User: The target is Smoothened, and the binder is a 65-residue minibinder.
Target sequence: AMADIGSDKCKKTTTCEPLKYNICLGSVLPYALTSTVLAEDSSSQDEVHDKLSLWSGLRNAPRCWDAIRPLLCAVYMPKCEGGKVELPSQGLCQTTRVPCAIVARERGWPDFLKCTTDYFPEGCPNE
Starting binder sequence: QKSSEYKSLKRILLRYFERAVEYEDDELFSILLKFMFAKALTEEKMRKFLEENKEAFEKFDKKYQ

Structure prediction before any mutation:
Amino acid sequence: AMADIGSDKCKKTTTCEPLKYNICLGSVLPYALTSTVLAEDSSSQDEVHDKLSLWSGLRNAPRCWDAIRPLLCAVYMPKCEGGKVELPSQGLCQTTRVPCAIVARERGWPDFLKCTTDYFPEGCPNE
Amino acid sequence: QKSSEYKSLKRILLRYFERAVEYEDDELFSILLKFMFAKALTEEKMRKFLEENKEAFEKFDKKYQ
């Protein structure tokens, strides 16, 4: 039923599961359900947790780190509701590109963290 | 449950990542970034990654002594 037809371009169908960790890179998450479906390098919340701990190495580039934390959290620990996760917006992704240009070139990012419209649709409410 | 060896290897990789960022070393950063995009971290994969790229890690360590 939830994978039928006409999906909202700003959401992706998945199975919601309870958050195991309610803090993401220092921020308390205000929702109860999530999914790992957007994190193509991880298949469980424990793997996400491990990956986020490695991403914290970007703290040595503080302008990049401050900009990318919301994006990483929106990709790795998205809000899930009614069998769908909210996709992070193109605008949110783009806020990271200039601050992080000095530490990662375009070819160095994984596809699901590059600012392509497939992963980060335009016109979505969660900037 | 994660072993002490798993935790140690992960700390080694994180430390290299932190240093690659600090020194703006594009070569090592690119190598580490590709590994971070691989499937979930396991002790075996981390050992294999460190061994397969041993020359790059040794070059990096020598460069920034």
The structures and binding outcomes discussed here are all computed, not measured. What happens to the starting design with L33M + M36I + A40G, two substitutions in helix 2 and one in the loop after it?

Model: This variant scores above the starting design and becomes the baseline. Binder Leu33 lies against target Trp55, Gly108 and Trp109, and Met33 keeps all three. Ile36 gives up Met36's contact with target Leu54, but its backbone still hydrogen-bonds to Lys51. At position 40, Ala touches target Glu47, while Gly makes a backbone hydrogen bond to it. Flexible, nonpolar Met probably suits the Trp-lined surface, though the three changes can't be separated.

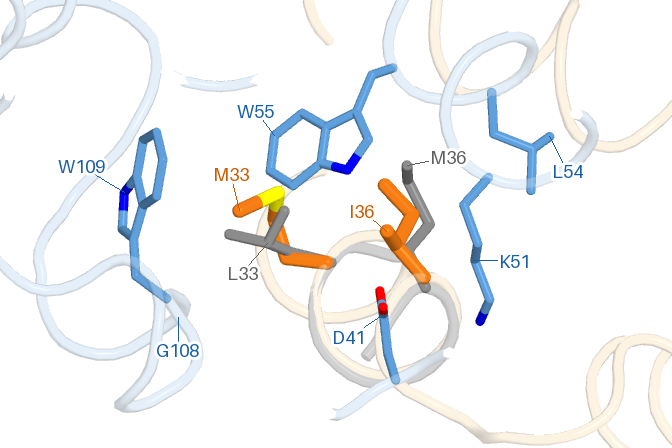
Close-up of L33M and M36I with target residues including Trp55, Gly108 and Trp109; the old side chains are gray, the new ones orange and the target's residues blue. Throughout, dashed lines are the polar contacts of just the one model drawn; the description keeps to bonds found in a majority of the models.

User: Next is K10S + K39R, one substitution in helix 1 and one in the loop after helix 2. How does it compare?

Model: It falls behind in the prediction, so the baseline stands. Binder Lys10 forms a salt bridge with target Asp50, hydrogen-bonds to Ser53 and lies along Leu54. Ser10 only grazes Leu54. Arg39 does better on paper: it stays against target Asp41, and its side chain gains hydrogen bonds to the backbone of Glu40 and Ser42. A likely reason for the drop is that Ser is too short to fill Lys10's place.

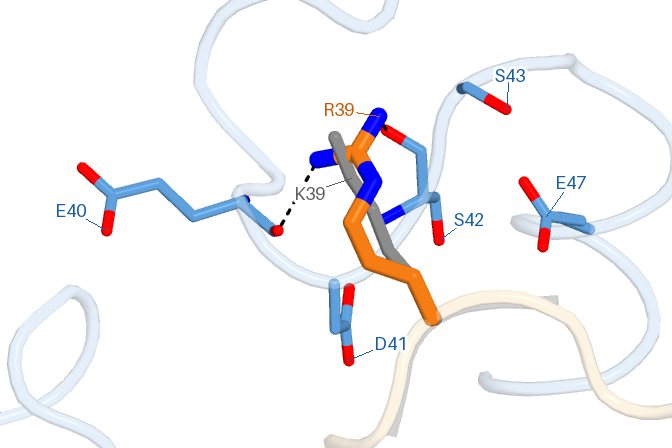
Close-up of K39R beside target residues Glu40, Asp41 and Ser42.

User: What about M33Y + I36W, which puts two large aromatic residues in helix 2?

Model: Predicted affinity decreases by a wide margin, and the baseline is kept. The direct contacts look good, since Tyr33 keeps Trp55, Gly108 and Trp109 on the target, adds Pro110 and hydrogen-bonds to the backbone of Gly108. Trp36 keeps the backbone hydrogen bond to Lys51 and reaches Leu54. Elsewhere, though, binder Phe17 loses its contacts with Leu54 and Trp55. Perhaps the added bulk crowds the interface, but the contacts alone don't explain so large a fall.

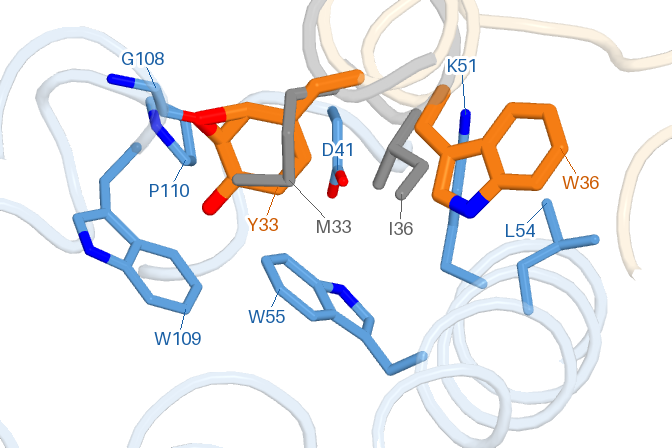
Close-up of M33Y and I36W near target residues Leu54, Trp55, Trp109 and Pro110.

User: Now K10P + E18R + E24I: two positions in helix 1, and one in the loop that follows it.

Model: By the model, this variant is much less likely to bind, and the baseline doesn't change. Pro10 loses the salt bridge to target Asp50 and the hydrogen bond to Ser53, and merely brushes Leu54. Arg18 matches Glu18, touching Gly57 and keeping the backbone hydrogen bond to Asn60. Ile24 settles against target Ile102, a sensible nonpolar pairing. Proline fits poorly inside a helix, so position 10 is the likeliest source of trouble, though nothing here isolates it.

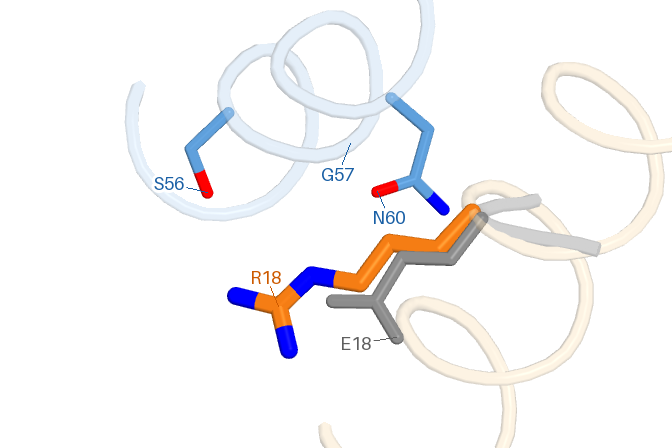
Close-up of E18R with target residues Ser56, Gly57 and Asn60.

User: Does E18A, made alone in helix 1, change anything?

Model: Hardly: it scores about level with the baseline, which stays in place. Binder Glu18 touches target Gly57 and hydrogen-bonds to Asn60 through its backbone, and Ala18 does both. A hydrogen bond made by the backbone doesn't depend on the side chain, which probably explains why removing a charged group costs so little.

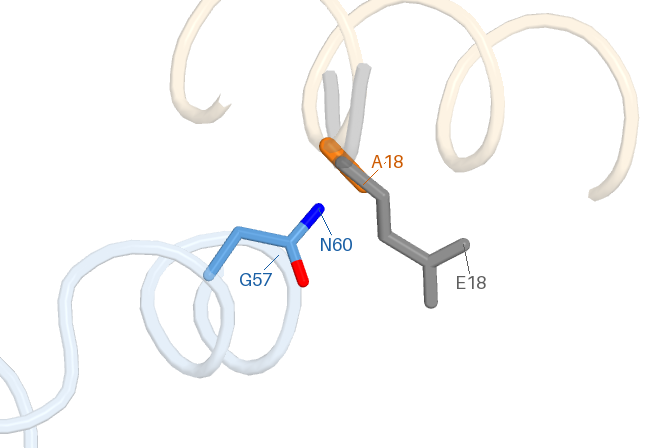
Close-up of E18A with target residues Gly57 and Asn60.

User: Take K10L + F17M, both in helix 1. One removes a charge and the other an aromatic ring.

Model: The variant comes out ahead in the prediction, and both substitutions enter the baseline. Leu10 gives up Lys10's salt bridge with target Asp50 and its hydrogen bond to Ser53, but still rests on Asp50 and Leu54. Phe17 covers Leu54, Trp55, Gly57 and Leu58, whereas Met17 only skims Leu54 and Gly57. Meanwhile binder Val21 gains Leu58 and Ile36 gains Leu54. A nonpolar side chain plausibly suits Leu54 better than a charged one, but the credit can't be divided between the two changes.

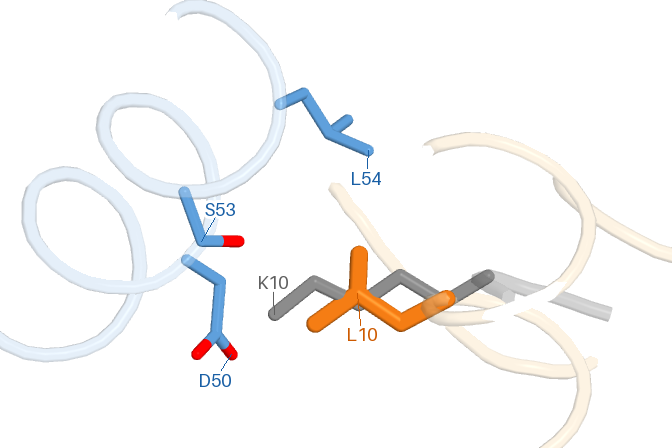
Close-up of K10L with target residues Asp50, Ser53 and Leu54.

User: R47K sits in helix 3. What does it do?

Model: Its score is practically unchanged, so the baseline remains. Neither Arg47 nor Lys47 has a lasting contact with the target, and both carry a positive charge, so a neutral result is unsurprising. Small gains appear elsewhere, from binder Val21 to target Val103 and from Phe29 to Ala104, without moving the score noticeably.

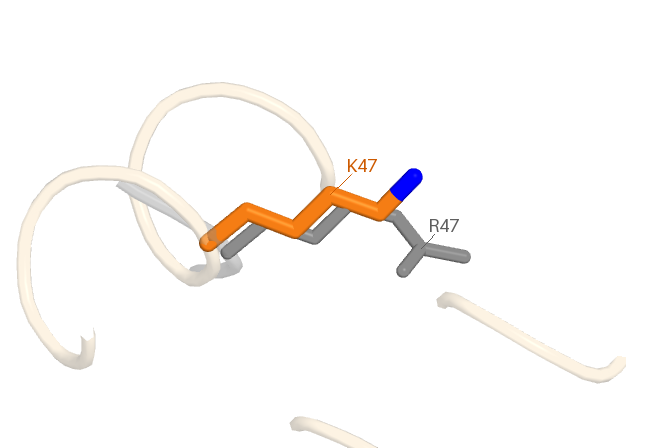
Close-up of R47K, with no target residue close enough to be drawn.

User: How does L10P + E18M + K39R fare, with two changes in helix 1 and one in the loop after helix 2?

Model: It is far inferior by the score, and the baseline holds. Pro10 loses Leu10's contact with target Asp50 and nearly all of that with Leu54. Nearby, binder Tyr6 lets go of Asp50 and Leu14 of Leu54. The other two positions look sound: Met18 touches Gly57 and Asn60, and Arg39 hydrogen-bonds to the backbone of Glu40 and Ser42. The losses cluster around position 10, consistent with proline disturbing the helix.

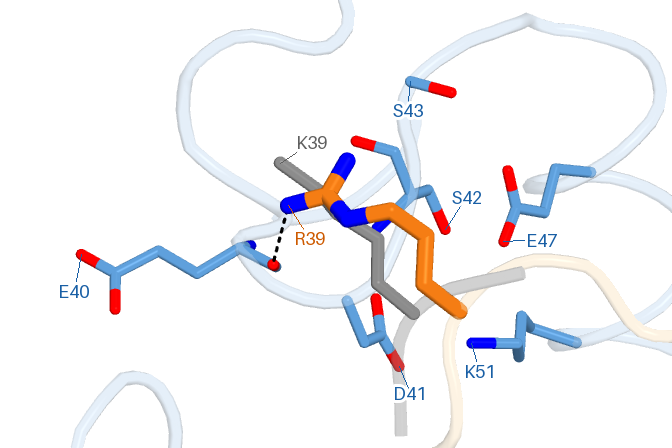
Close-up of K39R with target residues Glu40, Asp41 and Ser42.

User: And A38Q, a single substitution in the loop after helix 2?

Model: It neither rises nor falls appreciably, and the baseline is retained. Binder residue 38 meets the target through a backbone hydrogen bond to Lys51, which Gln38 keeps. The longer polar side chain adds no contact of its own, which probably accounts for the flat result. Neighboring Lys39 picks up target Glu40.

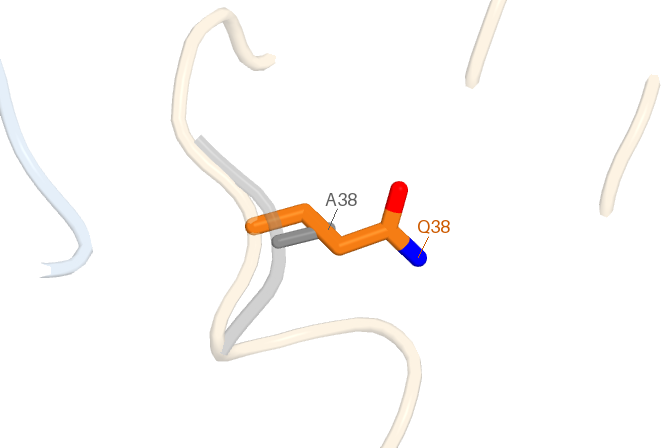
Close-up of A38Q, with no target residue near enough to be drawn.

User: M17Y + E22L places an aromatic residue and a nonpolar one in helix 1. What is the outcome?

Model: The variant scores below the baseline, which is unchanged. Yet Tyr17 touches more of the target than Met17 does, covering Leu54, Trp55, Gly57 and Leu58, and Leu22 stays against Asn60 just as Glu22 does. The contacts don't explain the decline. Tyr's rigid bulk may fit less well than flexible Met, but the change at 22 could also contribute.

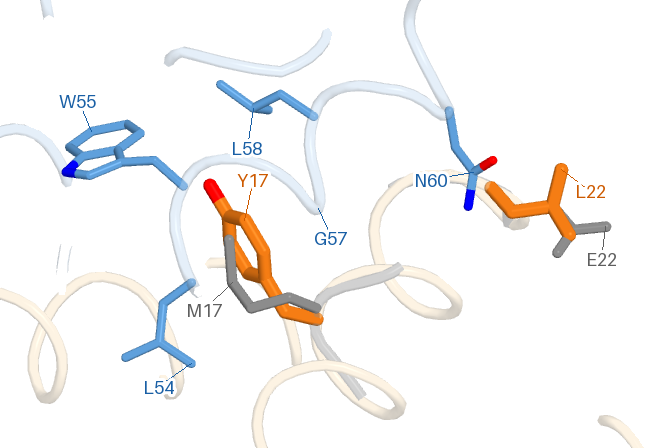
Close-up of M17Y and E22L with target residues Leu54, Trp55, Gly57, Leu58 and Asn60.

User: L10K + I36L brings Lys back at position 10 and swaps one nonpolar residue for another in helix 2. Does that help?

Model: No, predicted affinity decreases, and the baseline keeps Leu10 and Ile36. Lys10 regains the salt bridge with target Asp50 and the hydrogen bond to Ser53, and still touches Leu54. Leu36 has the same contacts as Ile36: Leu54, plus the backbone hydrogen bond to Lys51. The restored polar contacts evidently don't make up the difference, perhaps because a charged group is less at home beside Leu54. How much Leu36 matters is unclear.

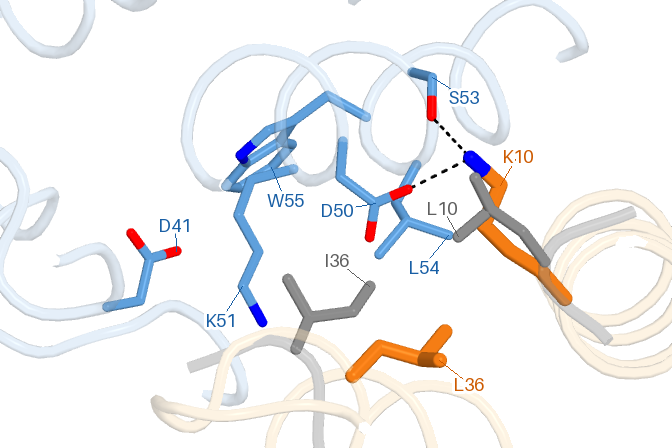
Close-up of L10K and I36L with target residues Asp50, Lys51, Ser53 and Leu54.

User: What of M17F + E22K, again in helix 1?

Model: By the model, it is less likely to bind than the baseline, which stays put. Phe17 recovers broad contact with target Leu54, Trp55, Gly57 and Leu58, and Lys22 remains against Asn60 despite its reversed charge. Binder Val21 and Phe29 even gain Val103 and Ala104. More contact doesn't bring a better score here. The bulk of the ring may be a poor fit, though Lys22 might equally be responsible.

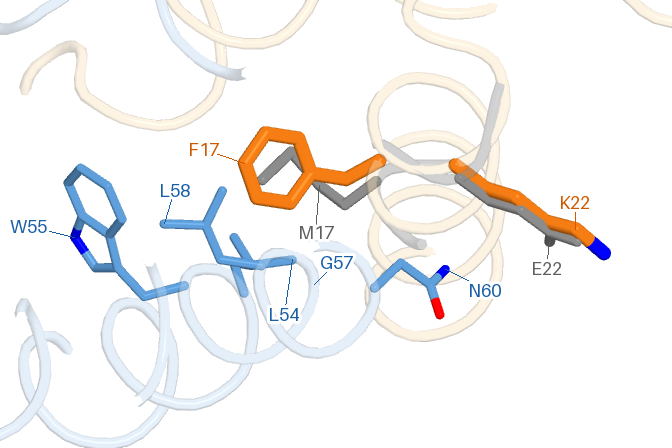
Close-up of M17F and E22K with target residues Leu54, Trp55, Gly57, Leu58 and Asn60.

User: Consider Q1K + L10Q + E18V: the first residue, then two helix 1 positions.

Model: This one drops well behind in the prediction, leaving the baseline as it is. Residue 1 has no lasting contact with the target as either Gln or Lys. Gln10's side chain hydrogen-bonds to target Asp50, both side chain and backbone, but loses Leu54. Val18 keeps Gly57 but not the backbone hydrogen bond to Asn60, and binder Glu22 also leaves Asn60. Trading nonpolar contact for polar contact at position 10 is a plausible cause, with the losses around Asn60 another.

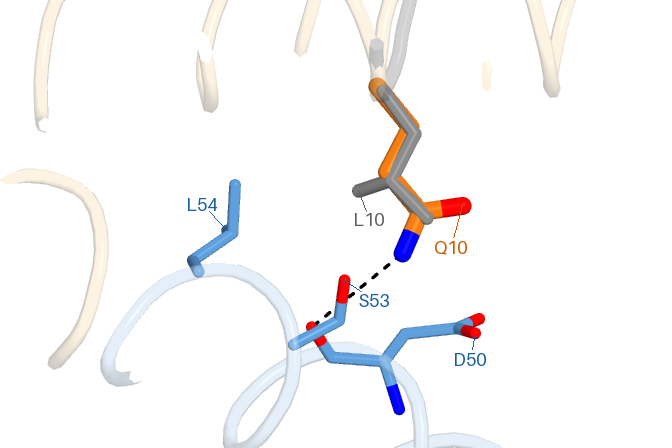
Close-up of L10Q with target residues Asp50, Ser53 and Leu54.

User: And L10V + E18R + E22S, all in helix 1?

Model: It is inferior by the score, so nothing carries forward. Val10 loses target Asp50 and only skirts Ser53 and Leu54. Arg18 holds Gly57 and the backbone hydrogen bond to Asn60, while Ser22 exchanges Glu22's contact with Asn60 for a hydrogen bond. Val is nonpolar like Leu but shorter, so lost reach at position 10 is the likeliest reason, though it isn't isolated.

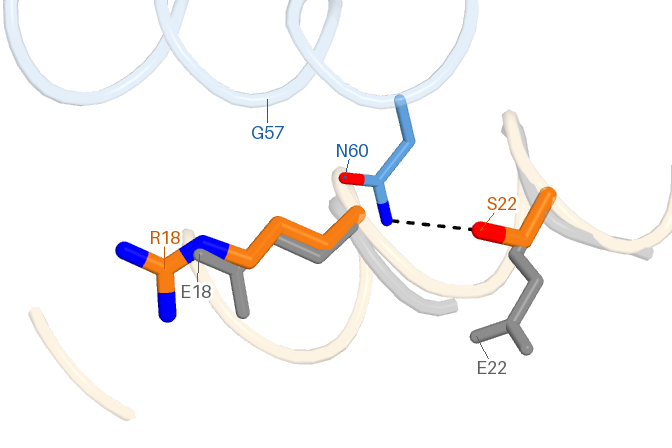
Close-up of E18R and E22S with target residues Gly57 and Asn60.

User: L41K changes one loop residue after helix 2. What follows?

Model: The score goes down, and Leu41 stays in the baseline. Leu41 rests against target Glu47 and Lys51 and hydrogen-bonds to Glu47 through its backbone. Lys41 loses these contacts and brings its positive charge close to that of Lys51. Repulsion between like charges, together with the lost nonpolar contact, is a reasonable explanation, and here the substitution stands alone.

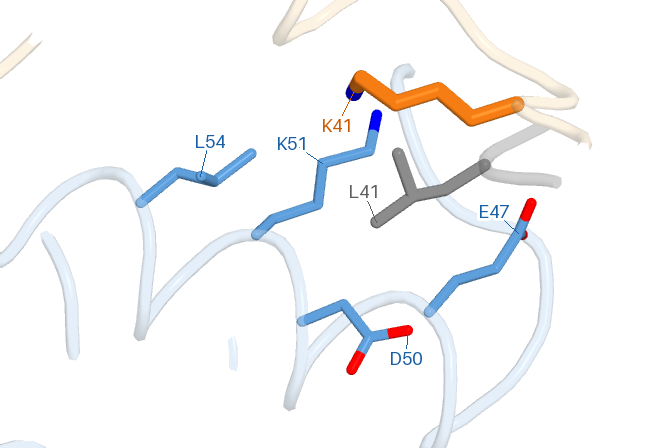
Close-up of L41K with target residues Glu47, Asp50, Lys51 and Leu54.

User: F37G removes a whole aromatic side chain from helix 2. How does it score?

Model: It scores above the baseline and replaces it. Phe37 lies against target Asp41, Trp55 and Pro110, while Gly37 just grazes Asp41, Pro110 and Phe112. The backbone hydrogen bonds from binder Gly40 and Leu41 to Glu47 also disappear. In exchange, Met17 now reaches Leu54 and Trp55, and Phe29 gains Ala104. Removing the bulky ring may make room for Met17 at Trp55.

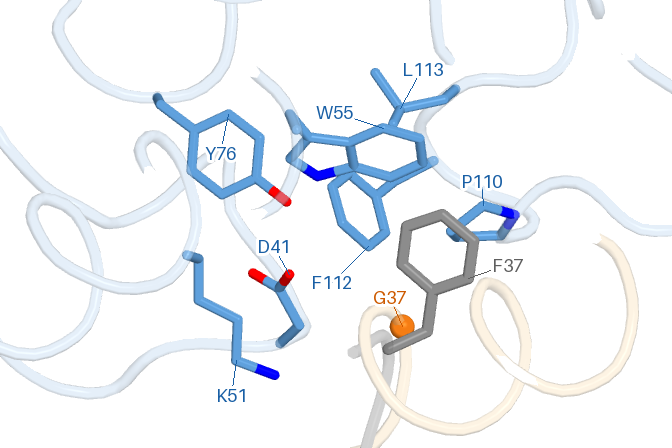
Close-up of F37G with target residues Asp41, Trp55, Pro110 and Phe112.

User: With Gly37 in place, what does E18K do in helix 1?

Model: It makes no real difference, and the baseline keeps Glu18. Lys18 preserves the backbone hydrogen bond to target Asn60, although binder Glu22 loses its contact with that residue. Even a reversed charge is tolerated, probably because the backbone makes the key contact.

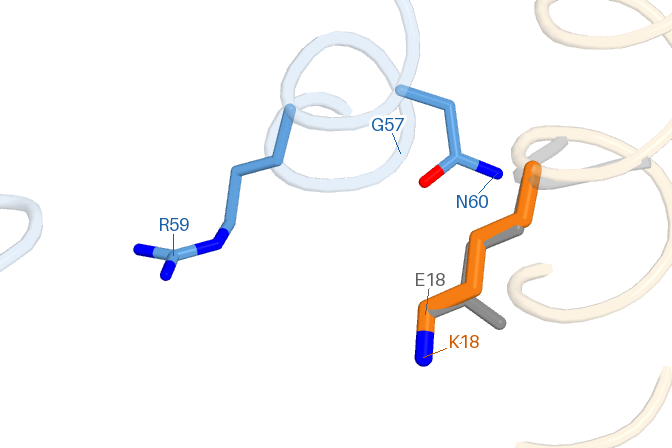
Close-up of E18K with target residues Gly57, Arg59 and Asn60.

User: Which design is the overall best, and how does it compare with the start?

Model: The best is the F37G variant, which combines L33M, M36I, A40G, K10L, F17M and F37G. It scores far above the starting design in the prediction.
Final binder sequence: QKSSEYKSLLRILLRYMERAVEYEDDELFSILMKFIGAKGLTEEKMRKFLEENKEAFEKFDKKYQ

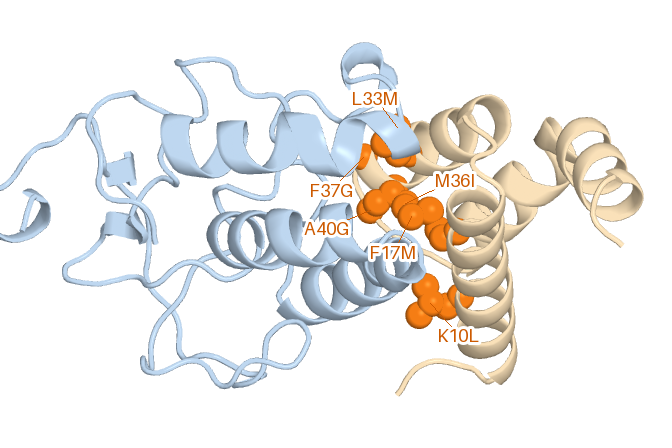
The whole final complex, with the target pale blue, the binder pale orange and the side chains that differ from the start shown as orange spheres.

User: So what does this target want from a binder?

Model: The predictions favor a nonpolar, mostly flexible surface over target Leu54 and Trp55. Leu10, Leu14, Met17 and Ile36 cover Leu54, and Met17, Met33 and Ile36 meet Trp55. Position 10 wants a nonpolar side chain with Leu's reach: Ser, Val, Gln, Lys and Pro all appear in variants that fall, though always alongside other changes. Proline is best avoided there.

Large aromatics at 17, 33 and 36 also look unhelpful, with the same doubt about combined changes. At 37, the evidence is cleaner: Gly alone beats Phe. Position 41 favors nonpolar Leu, and a positive charge near target Lys51 should be avoided.

Around this core, Tyr6 contacts Asp50, Asp26 pairs with Arg105, and Val21 and Phe29 fill the nonpolar patch around Leu58 and Ala104. These four go untested. The backbone at 18 and 38 bonds to Asn60 and Lys51, so several side chains serve there. Above all, more contacts don't guarantee a better prediction: fit seems to matter too.